Student: How can a nanobody grip a surface where greasy side chains lie among charges and amides? That is the problem at this largely helical site on cytokinin riboside 5'-monophosphate phosphoribohydrolase from Bacteroidales.

The target: MIKNIGVFCASGNQINHQYFDEAAVLGDWIGKTGRTLVYGGANIGLMEETAQHVKKHEGKIIGIITYKICTLGKKSSLPDQQIVVNDLNERKQKMIDLADIFIALPGGFGTLDEIFTVIASAQLEYHQKHVIFCNTNGFYNNLLNQIEIFYKQRFASEKYLNNYTVAKNISECITIIENIESKQ

The starting nanobody: QVQLQESGGGLVQAGGSLRLSCAASGGNLNIRVMAWFRQAPGKAREFAAGIQWQFALTDYEDSVKGRFTISRDNAKNTMYLQMNSLKPEDTAVYYCAAMRLISYVGYGPEERYIYWGKGTQVTVSS

Predicted complex (target, then binder):
Amino acid sequence: MIKNIGVFCASGNQINHQYFDEAAVLGDWIGKTGRTLVYGGANIGLMEETAQHVKKHEGKIIGIITYKICTLGKKSSLPDQQIVVNDLNERKQKMIDLADIFIALPGGFGTLDEIFTVIASAQLEYHQKHVIFCNTNGFYNNLLNQIEIFYKQRFASEKYLNNYTVAKNISECITIIENIESKQ
Amino acid sequence: QVQLQESGGGLVQAGGSLRLSCAASGGNLNIRVMAWFRQAPGKAREFAAGIQWQFALTDYEDSVKGRFTISRDNAKNTMYLQMNSLKPEDTAVYYCAAMRLISYVGYGPEERYIYWGKGTQVTVSS
């Protein structure tokens, strides 16, 4: 069973409500199915929305948050466990250690940093964790086009394709995980 | 170097069923998506159904949803299309196609597919 769901996502509150609706669906699914959310632990944006919906079903939540973010007053109170780390590199490594798979909801620079850290470290075989891009409304299309250029121009091995998958929305992200478990 | 071979086409009465197969062979079979496209007489070739190989995600053109089921057998490197409740408008040459890259624009854009079979004729009579 894929139990520990890592989530990377936007921290801003002023994005389209549709993205909050998808975070809610994800949180509900994690909570209802007895899984654990592993995430950045902040009390804003898609992070808090996902965590609220996990907790709504009495699901388990592990937050990994930097000391700096805590001093800014952004520590969520929803996690059952908050692991405080010293910097963003420790945060990413702890998330990799704990999560079984990652879902990347739409997000900015921090989300991309997290995505590429997982993909690149998987290529070097430091772990075998996978990233699912939640490509709602084609949010990641321009990024994915640039990644295809990496392959076409031989800046990256096509073996990188083993480290991530693209889903068209959160429902498809969930289907991918359930299909892995059923071995279909 | 990847070769795709369709089979299972034929003539069937309206309301009947057919099962198409597409066997993939040759070299490195690092295929990420396979799909069925179809071309009715005098019409452009159109997407019918696709399957993402690693996780078995599927997508269907609206006109075939609920009637067609795409599947795959990893051990045989073979994709299938179960076509039920066939209609005369399903008459077409059905092509197997494959791509090596994950498509971020969905499974429908024909230009993303680099390997193609020769096609198999499906004819649905009234």
């Amino acid at each position: 069973m894929i139990k520990n769901i890592g989530v990377f996502c936007a921290s801003g509150n002023q994005i389209n409500h549709q993205y909050f609706d998808e975070a809610a669906v994800l949180g509900d699914w994690i909570g209802k199915t007895g899984r654990t959310l592993v995430y950045g632990g902040a009390n804003i944006g898609l992070m808090e929305e996902t965590a609220q919906h996990v907790k709504k079903h009495e699901g388990k939540i592990i937050g990994i948050i930097t000391y700096k973010i805590c001093t800014l007053g952004k520590k969520s109170s929803l996690p059952d466990q908050q692991i405080v780390v010293n910097d963003l590199n420790e945060r990413k490594q702890k998330m990799i250690d704990l999560a079984d798979i990652f879902i990347a909801l739409p997000g900015g620079f921090g989300t991309l940093d997290e995505i590429f850290t997982v993909i690149a470290s998987a290529q070097l075989e430091y772990h075998q964790k996978h990233v699912i891009f939640c490509n709602t409304n084609g949010f990641y299309n321009n990024l994915l086009n640039q990644i295809e250029i990496f392959y076409k121009q031989r800046f990256a091995s096509e073996k990188y394709l083993n480290n991530y998958t693209v889903a068209k929305n959160i429902s498809e992200c969930i289907t991918i995980i359930e299909n892995i478990e059923s071995k279909q | 170097q990847v070769q795709l071979q369709e089979s299972g086409g034929g003539l069937v009465q309206a309301g009947g069923s057919l099962r198409l197969s597409c066997a993939a062979s040759g070299g490195n079979l690092n295929i990420r998506v396979m799909a069925w496209f179809r071309q009715a007489p005098g019409k452009a070739r159109e997407f019918a159904a696709g399957i993402q190989w690693q996780f078995a995600l599927t997508d269907y053109e609206d006109s075939v949803k609920g009637r067609f089921t795409i599947s795959r057998d990893n051990a045989k490197n073979t994709m299938y299309l179960q076509m039920n409740s066939l209609k005369p408008e399903d008459t077409a040459v059905y092509y197997c196609a494959a791509m090596r890259l994950i498509s971020y624009v969905g499974y429908g854009p024909e230009e993303r597919y680099i390997y193609w079979g020769k096609g198999t004729q499906v004819t649905v009579s009234s």

Tutor: It has to cover the hydrocarbon while giving polar groups partners. All structures and binding effects here are computed, with no experimental measurement behind them. Numbering is sequential along each chain, so residues from 130 up are always the target's.

Initially, the binder's CDR2 sets F55 and L57 around target I176. In CDR3, L101 meets Y151, I102 meets L161, Y164 and V166, and Y104 lies along N141, L144, N145 and E148. Binder R100 and R112 form salt bridges with E158 and E148. Each candidate is compared with the parent, the best design so far.

Student: Should I expect I102V, S103P and V105I in CDR3 to boost binding?

Tutor: Yes, a boost is predicted, and this becomes the parent. The smaller V102 keeps target Y164 and V166 but gives up L161, while binder Y104 now reaches V166. I105 grazes N141, and P103 has no steady contact. Proline may stiffen the loop, but no change can take sole credit.

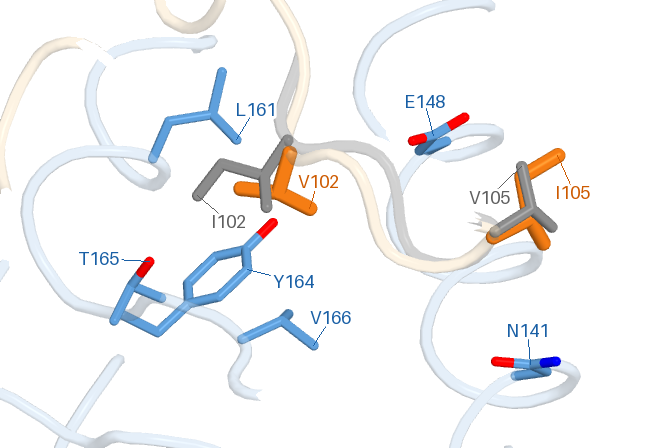
I102V and V105I near target N141, L161, Y164 and V166, with old side chains gray, new ones orange and target residues blue. Only one of the repeated predictions is pictured each time, with dashes for its possible hydrogen bonds; a bond that most other predictions lack is treated as absent in the text.

Student: Can L101F be regarded as beneficial for engaging the target?

Tutor: Yes, it is predicted to help, and it carries forward. In the parent, leucine touches only target E148; phenylalanine adds Y151, K152 and L161. The broad ring probably suits this mix of aromatic surface and side-chain carbon. Binder N30 and Q52 gain hydrogen bonds to E158 and T165, and P103 meets V166, though Y104 leaves E148.

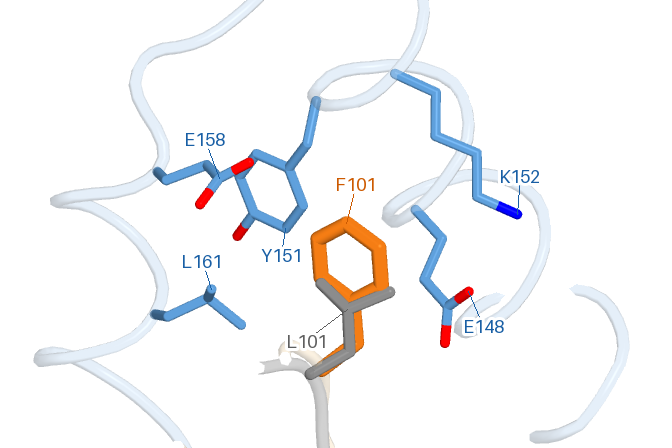
L101F beside target E148, Y151, K152 and L161.

Student: Would the F55S variant in CDR2 be preferred over the parent?

Tutor: No, the parent is predicted to bind far better. F55 nestles against target H130, T165, I176 and I180, and its backbone bonds to N179. With serine, no reliable pose emerges. A small hydroxyl side chain presumably cannot cover that largely hydrophobic patch.

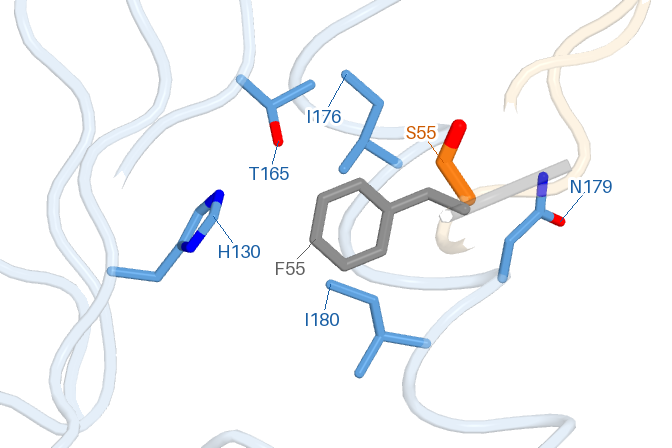
F55S with target H130, T165, I176, N179 and I180.

Student: Should I expect a boost from F101N, V102I and Y104V?

Tutor: No, expect a steep decline, with no dependable placement. The rings that cover target Y151 and L144 both go, as does Y104's side-chain hydrogen bond to N145. Those losses are plausible causes, though I cannot separate them from V102I.

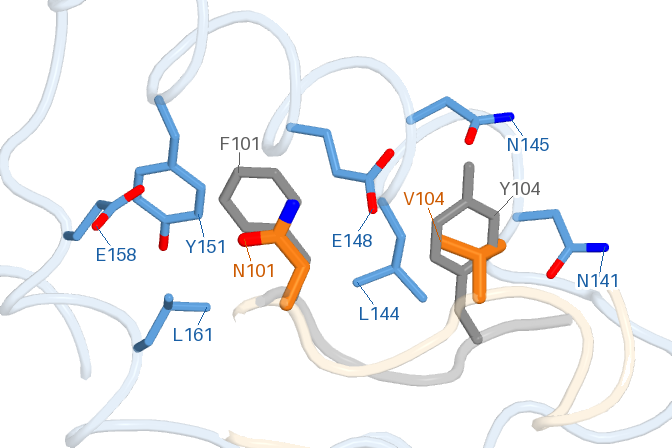
Y104V and F101N near target L144, N145, Y151 and L161.

Student: Can F55G, R100K and I105S be regarded as beneficial?

Tutor: No, they are predicted to be very detrimental, leaving the pose uncertain. Lysine keeps the charge that pairs with target E158, and I105 only brushes N141. Given the serine result, removing F55's ring may be explanation enough.

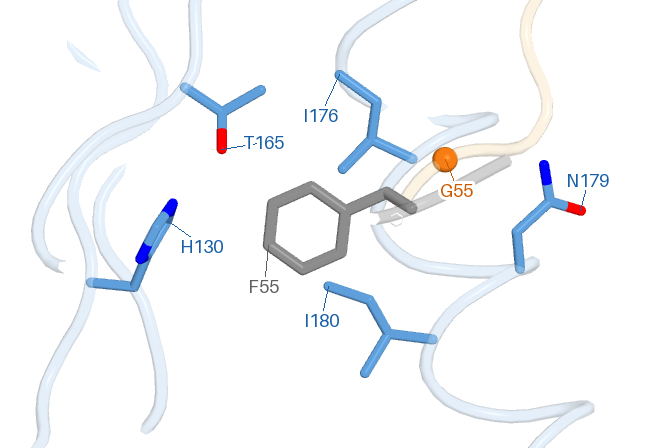
F55G beside target H130, T165, I176 and I180.

Student: Would a candidate with R32I, A56F and Y104R be preferred?

Tutor: No, the predictions strongly favor the parent. The pose shifts, and CDR1 position 32 loses target L161 and N162. F56 gains contact with N179 and K183, but F55 loses its backbone bond to N179. R104 hydrogen-bonds to N141 and N145 while giving up N135 and V166. The new contacts apparently do not repay the disrupted ones.

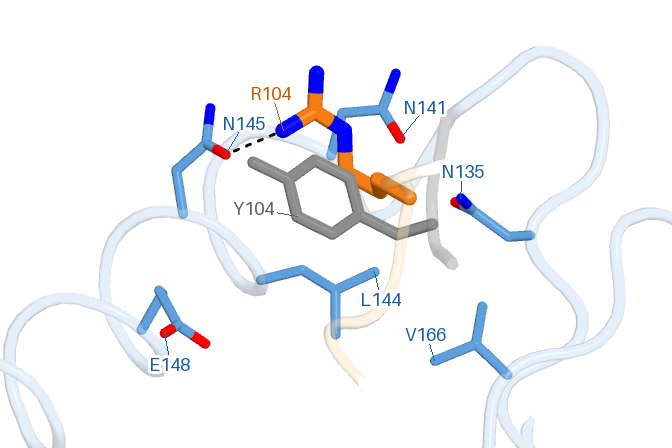
Y104R among target N135, N141, L144, N145 and V166.

Student: Should I expect Y104D alone to boost binding?

Tutor: No, a large decline is likely, and the binder finds no convincing position. Tyrosine spans target N141, L144 and V166 while bonding to N145. Aspartate is probably too short for that, and would bring negative charge near hydrophobic residues and E148.

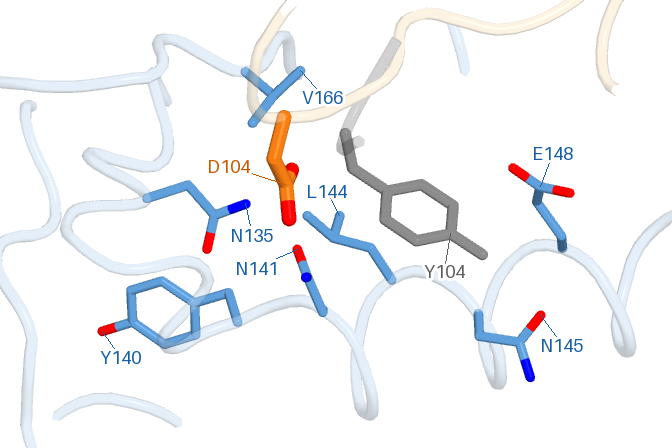
Y104D laid onto the parent's pose, near target L144, N145, E148 and V166.

Student: Can F55V, L57G and V102Q be regarded as helpful?

Tutor: No, they are modelled as very harmful, with no trustworthy pose. The first two shrink the cover over target I176, and glycine has no side chain for E172 and T175. Glutamine brings a polar amide to Y164 and V166. Any of these could contribute.

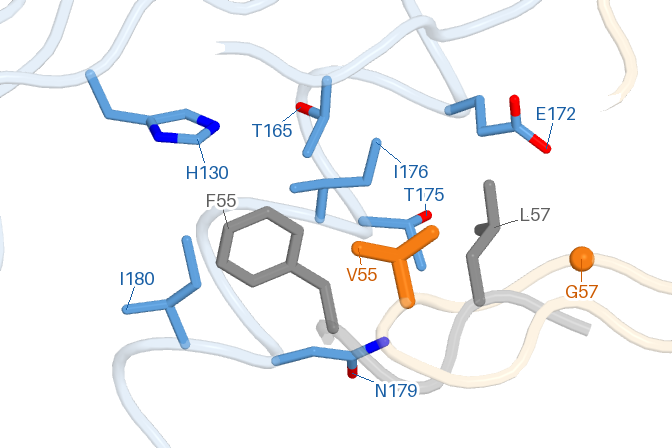
F55V and L57G near target E172, T175, I176 and I180.

Student: Would the F55W, Y104F and I105Y variant be preferred?

Tutor: No, the parent should bind far better by prediction, and the variant's placement is unresolved. Tryptophan may overfill F55's niche by target I176, F104 lacks a side-chain partner for N145, and Y105 adds bulk near N141. Aromatic character alone seems insufficient.

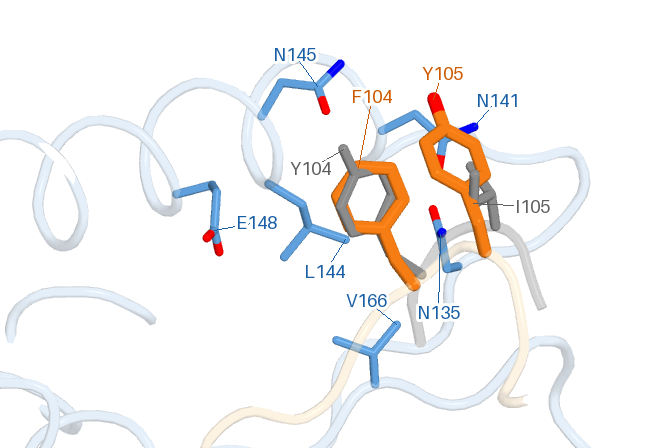
Y104F and I105Y near target N141, L144 and N145.

Student: Should I expect N30L, L57Y and V102W to boost binding?

Tutor: No, expect a sharp decline. W102 adds target T165 and hydrogen bonds to the backbone of L161 and Y164, while Y57 bonds to K168. However, position 57 leaves T175 and I176, L30 cannot hydrogen-bond to E158, F55 loses H130 and P103 loses V166. The bulkier rings may disturb a better existing fit.

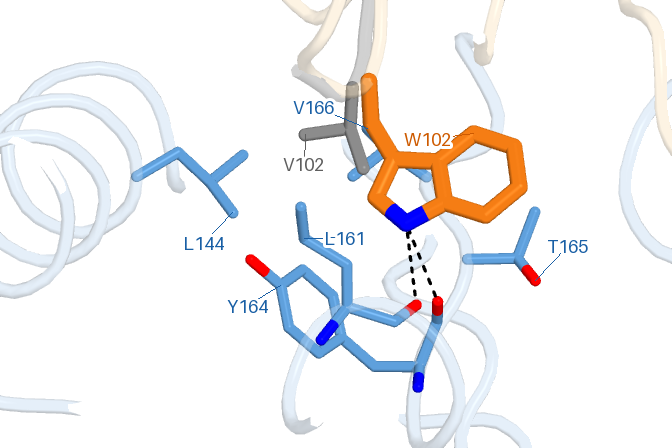
V102W beside target L161, Y164, T165 and V166.

Student: Can F101R, P103Y and Y104Q be regarded as beneficial?

Tutor: No, the computed effect is severely detrimental, and no pose is credible. Flexible polar chains replace the rings on target Y151 and L144, while a large tyrosine replaces proline by V166. Lost packing and crowding are both possible.

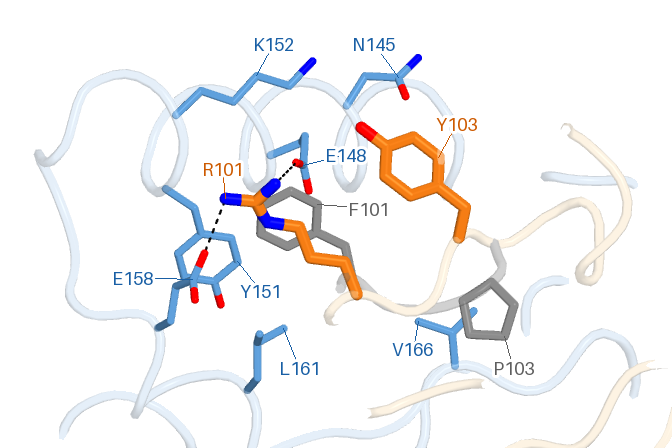
F101R and P103Y near target E148, Y151, L161 and V166.

Student: Would R32Y, L57Y and Y104K be preferred over the parent?

Tutor: No, the parent is predicted to bind much better. Without a reliable pose I can only infer why: lysine brings charge where a ring covers target L144 and V166, and Y57 may fit I176 poorly. R32Y's share is unknown.

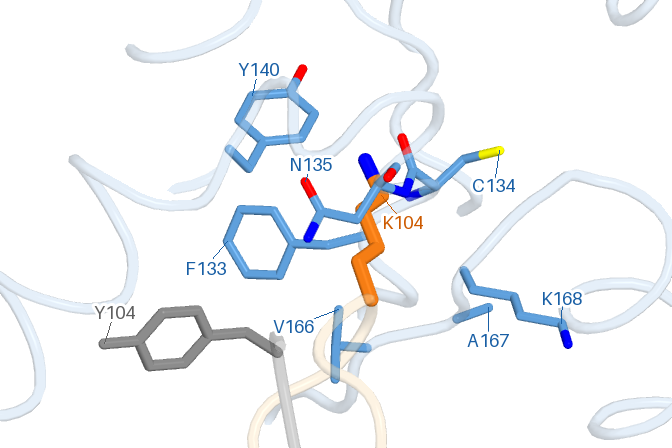
Y104K laid onto the parent's pose, near target N135, Y140 and V166.

Student: Should I expect P103L to boost binding?

Tutor: No, a large drop is likely, with no settled pose. Proline rests on target V166, and leucine is hydrophobic too, so that contact alone does not explain it. Proline may hold the loop in shape, or leucine may be too bulky.

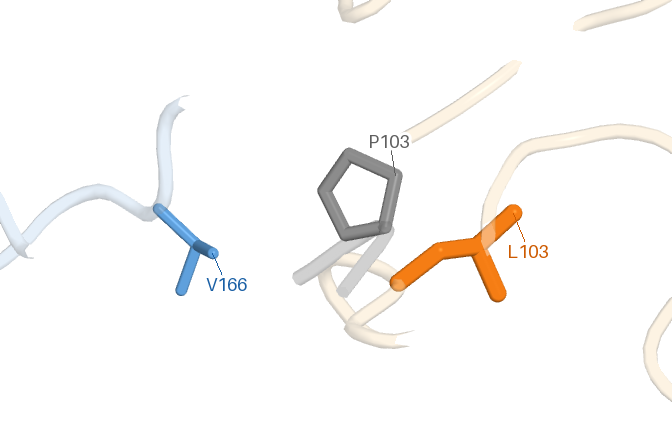
P103L beside target V166.

Student: Can R32V, L57I and Y104H be regarded as beneficial?

Tutor: Yes, a benefit is predicted, making this the parent. I57 keeps target E172, T175 and I176. H104 keeps the backbone bond to N135, the hydrogen bond to N145 and packing on N141, L144 and V166, though it no longer packs against N145. V32 loses L161 and N162, and Q52 loses its bond to T165, so those seem dispensable. The contacts do not explain the gain.

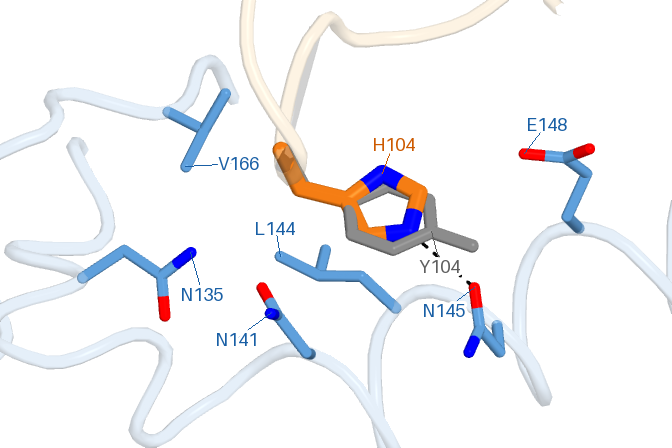
Y104H with target N135, N141, L144, N145 and V166.

Student: Would the V102I variant be preferred now?

Tutor: No, the parent is predicted to bind far better. Isoleucine adds target L161 to Y164 and V166, but binder F101 loses L161, and P103 and H104 both lose V166. One extra carbon seems to push its neighbors off the surface.

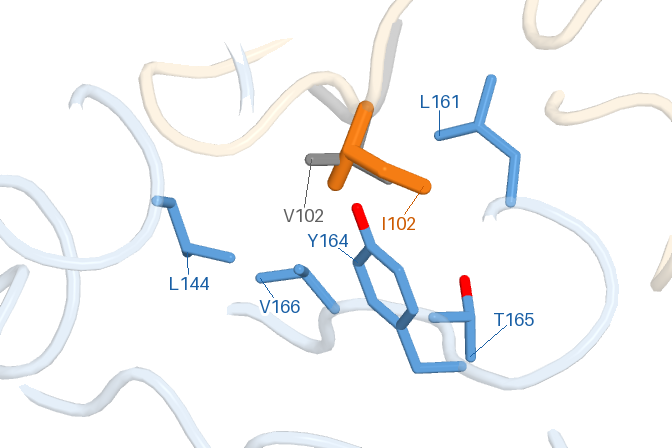
V102I beside target L161, Y164 and V166.

Student: Should I expect R100W, F101W and V102P to boost binding?

Tutor: No, expect a large decline. W100 touches target E158 but cannot form a salt bridge. W101 loses L161, P102 trades Y164 for L161, and H104 loses its N135 bond. P103 and H104 also leave V166, suggesting that the whole loop sits less well.

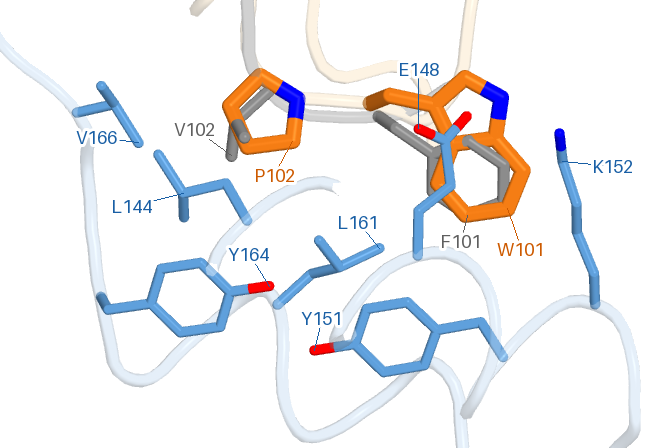
F101W and V102P near target Y151, L161, Y164 and V166.

Student: Can N30S, Q52D and F101V be regarded as beneficial?

Tutor: No, they are predicted to hurt badly, and the pose becomes doubtful. Binder N30 and Q52 only skim the target in this parent. I suspect valine cannot span Y151, K152 and L161, although the added charge near T165 might also matter.

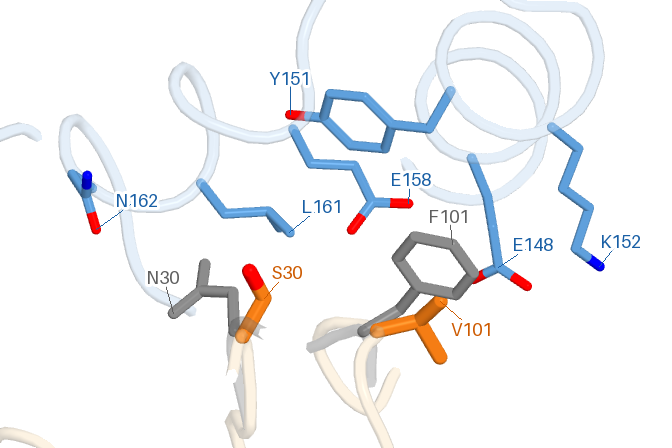
F101V and N30S laid onto the parent's pose, near target Y151, K152, E158 and L161.

Student: Would the H104Y variant be preferred?

Tutor: No, neither is predicted to bind appreciably better, so histidine stays. Tyrosine keeps the bonds to target N135 and N145 and trades packing on V166 for N145, while binder F101 gains E158. Either polar ring seems suitable, which suggests that the earlier gain came from R32V, L57I or both.

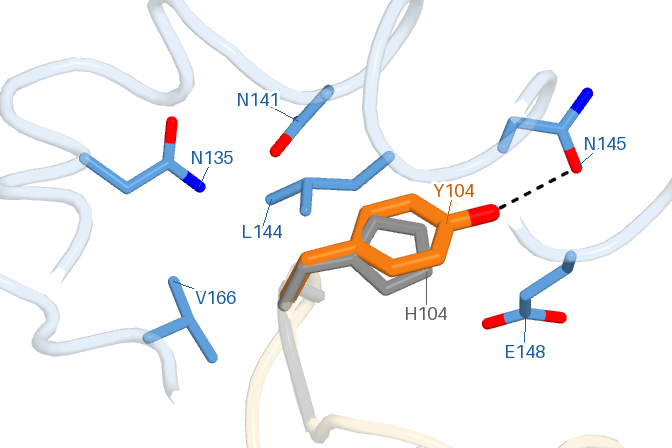
H104Y with target N135, N141, L144, N145 and V166.

Student: Which design comes out best?

Tutor: The one carrying R32V, L57I, L101F, I102V, S103P, Y104H and V105I. It is predicted to bind far better than the start, with a confidently modelled interface.

Its sequence: QVQLQESGGGLVQAGGSLRLSCAASGGNLNIVVMAWFRQAPGKAREFAAGIQWQFAITDYEDSVKGRFTISRDNAKNTMYLQMNSLKPEDTAVYYCAAMRFVPHIGYGPEERYIYWGKGTQVTVSS

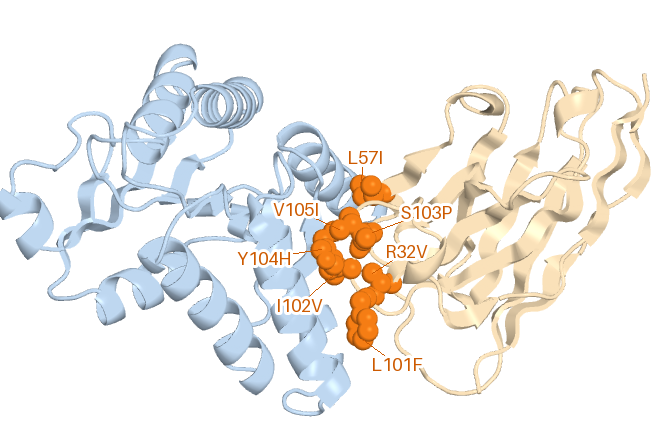
The final complex, with the target pale blue, the binder pale orange and side chains that differ from the start as orange spheres.

Student: So what does this target want from a binder?

Tutor: In CDR2, the predictions favor phenylalanine at 55 against target H130, T165, I176 and I180, with a branched aliphatic residue at 57 beside I176. In CDR3, they favor phenylalanine at 101 across Y151, K152 and L161, then compact valine and proline at 102 and 103 over V166. Position 104 suits a ring that covers L144 and hydrogen-bonds to N145, either histidine or tyrosine. Binder R100 and R112 retain salt bridges to E158 and E148, though neither is tested alone.

The predictions argue against a small side chain at 55, aspartate at 104, and added bulk at 102 or 103. Above all, they disfavor gaining a contact at one position by dislodging its neighbors.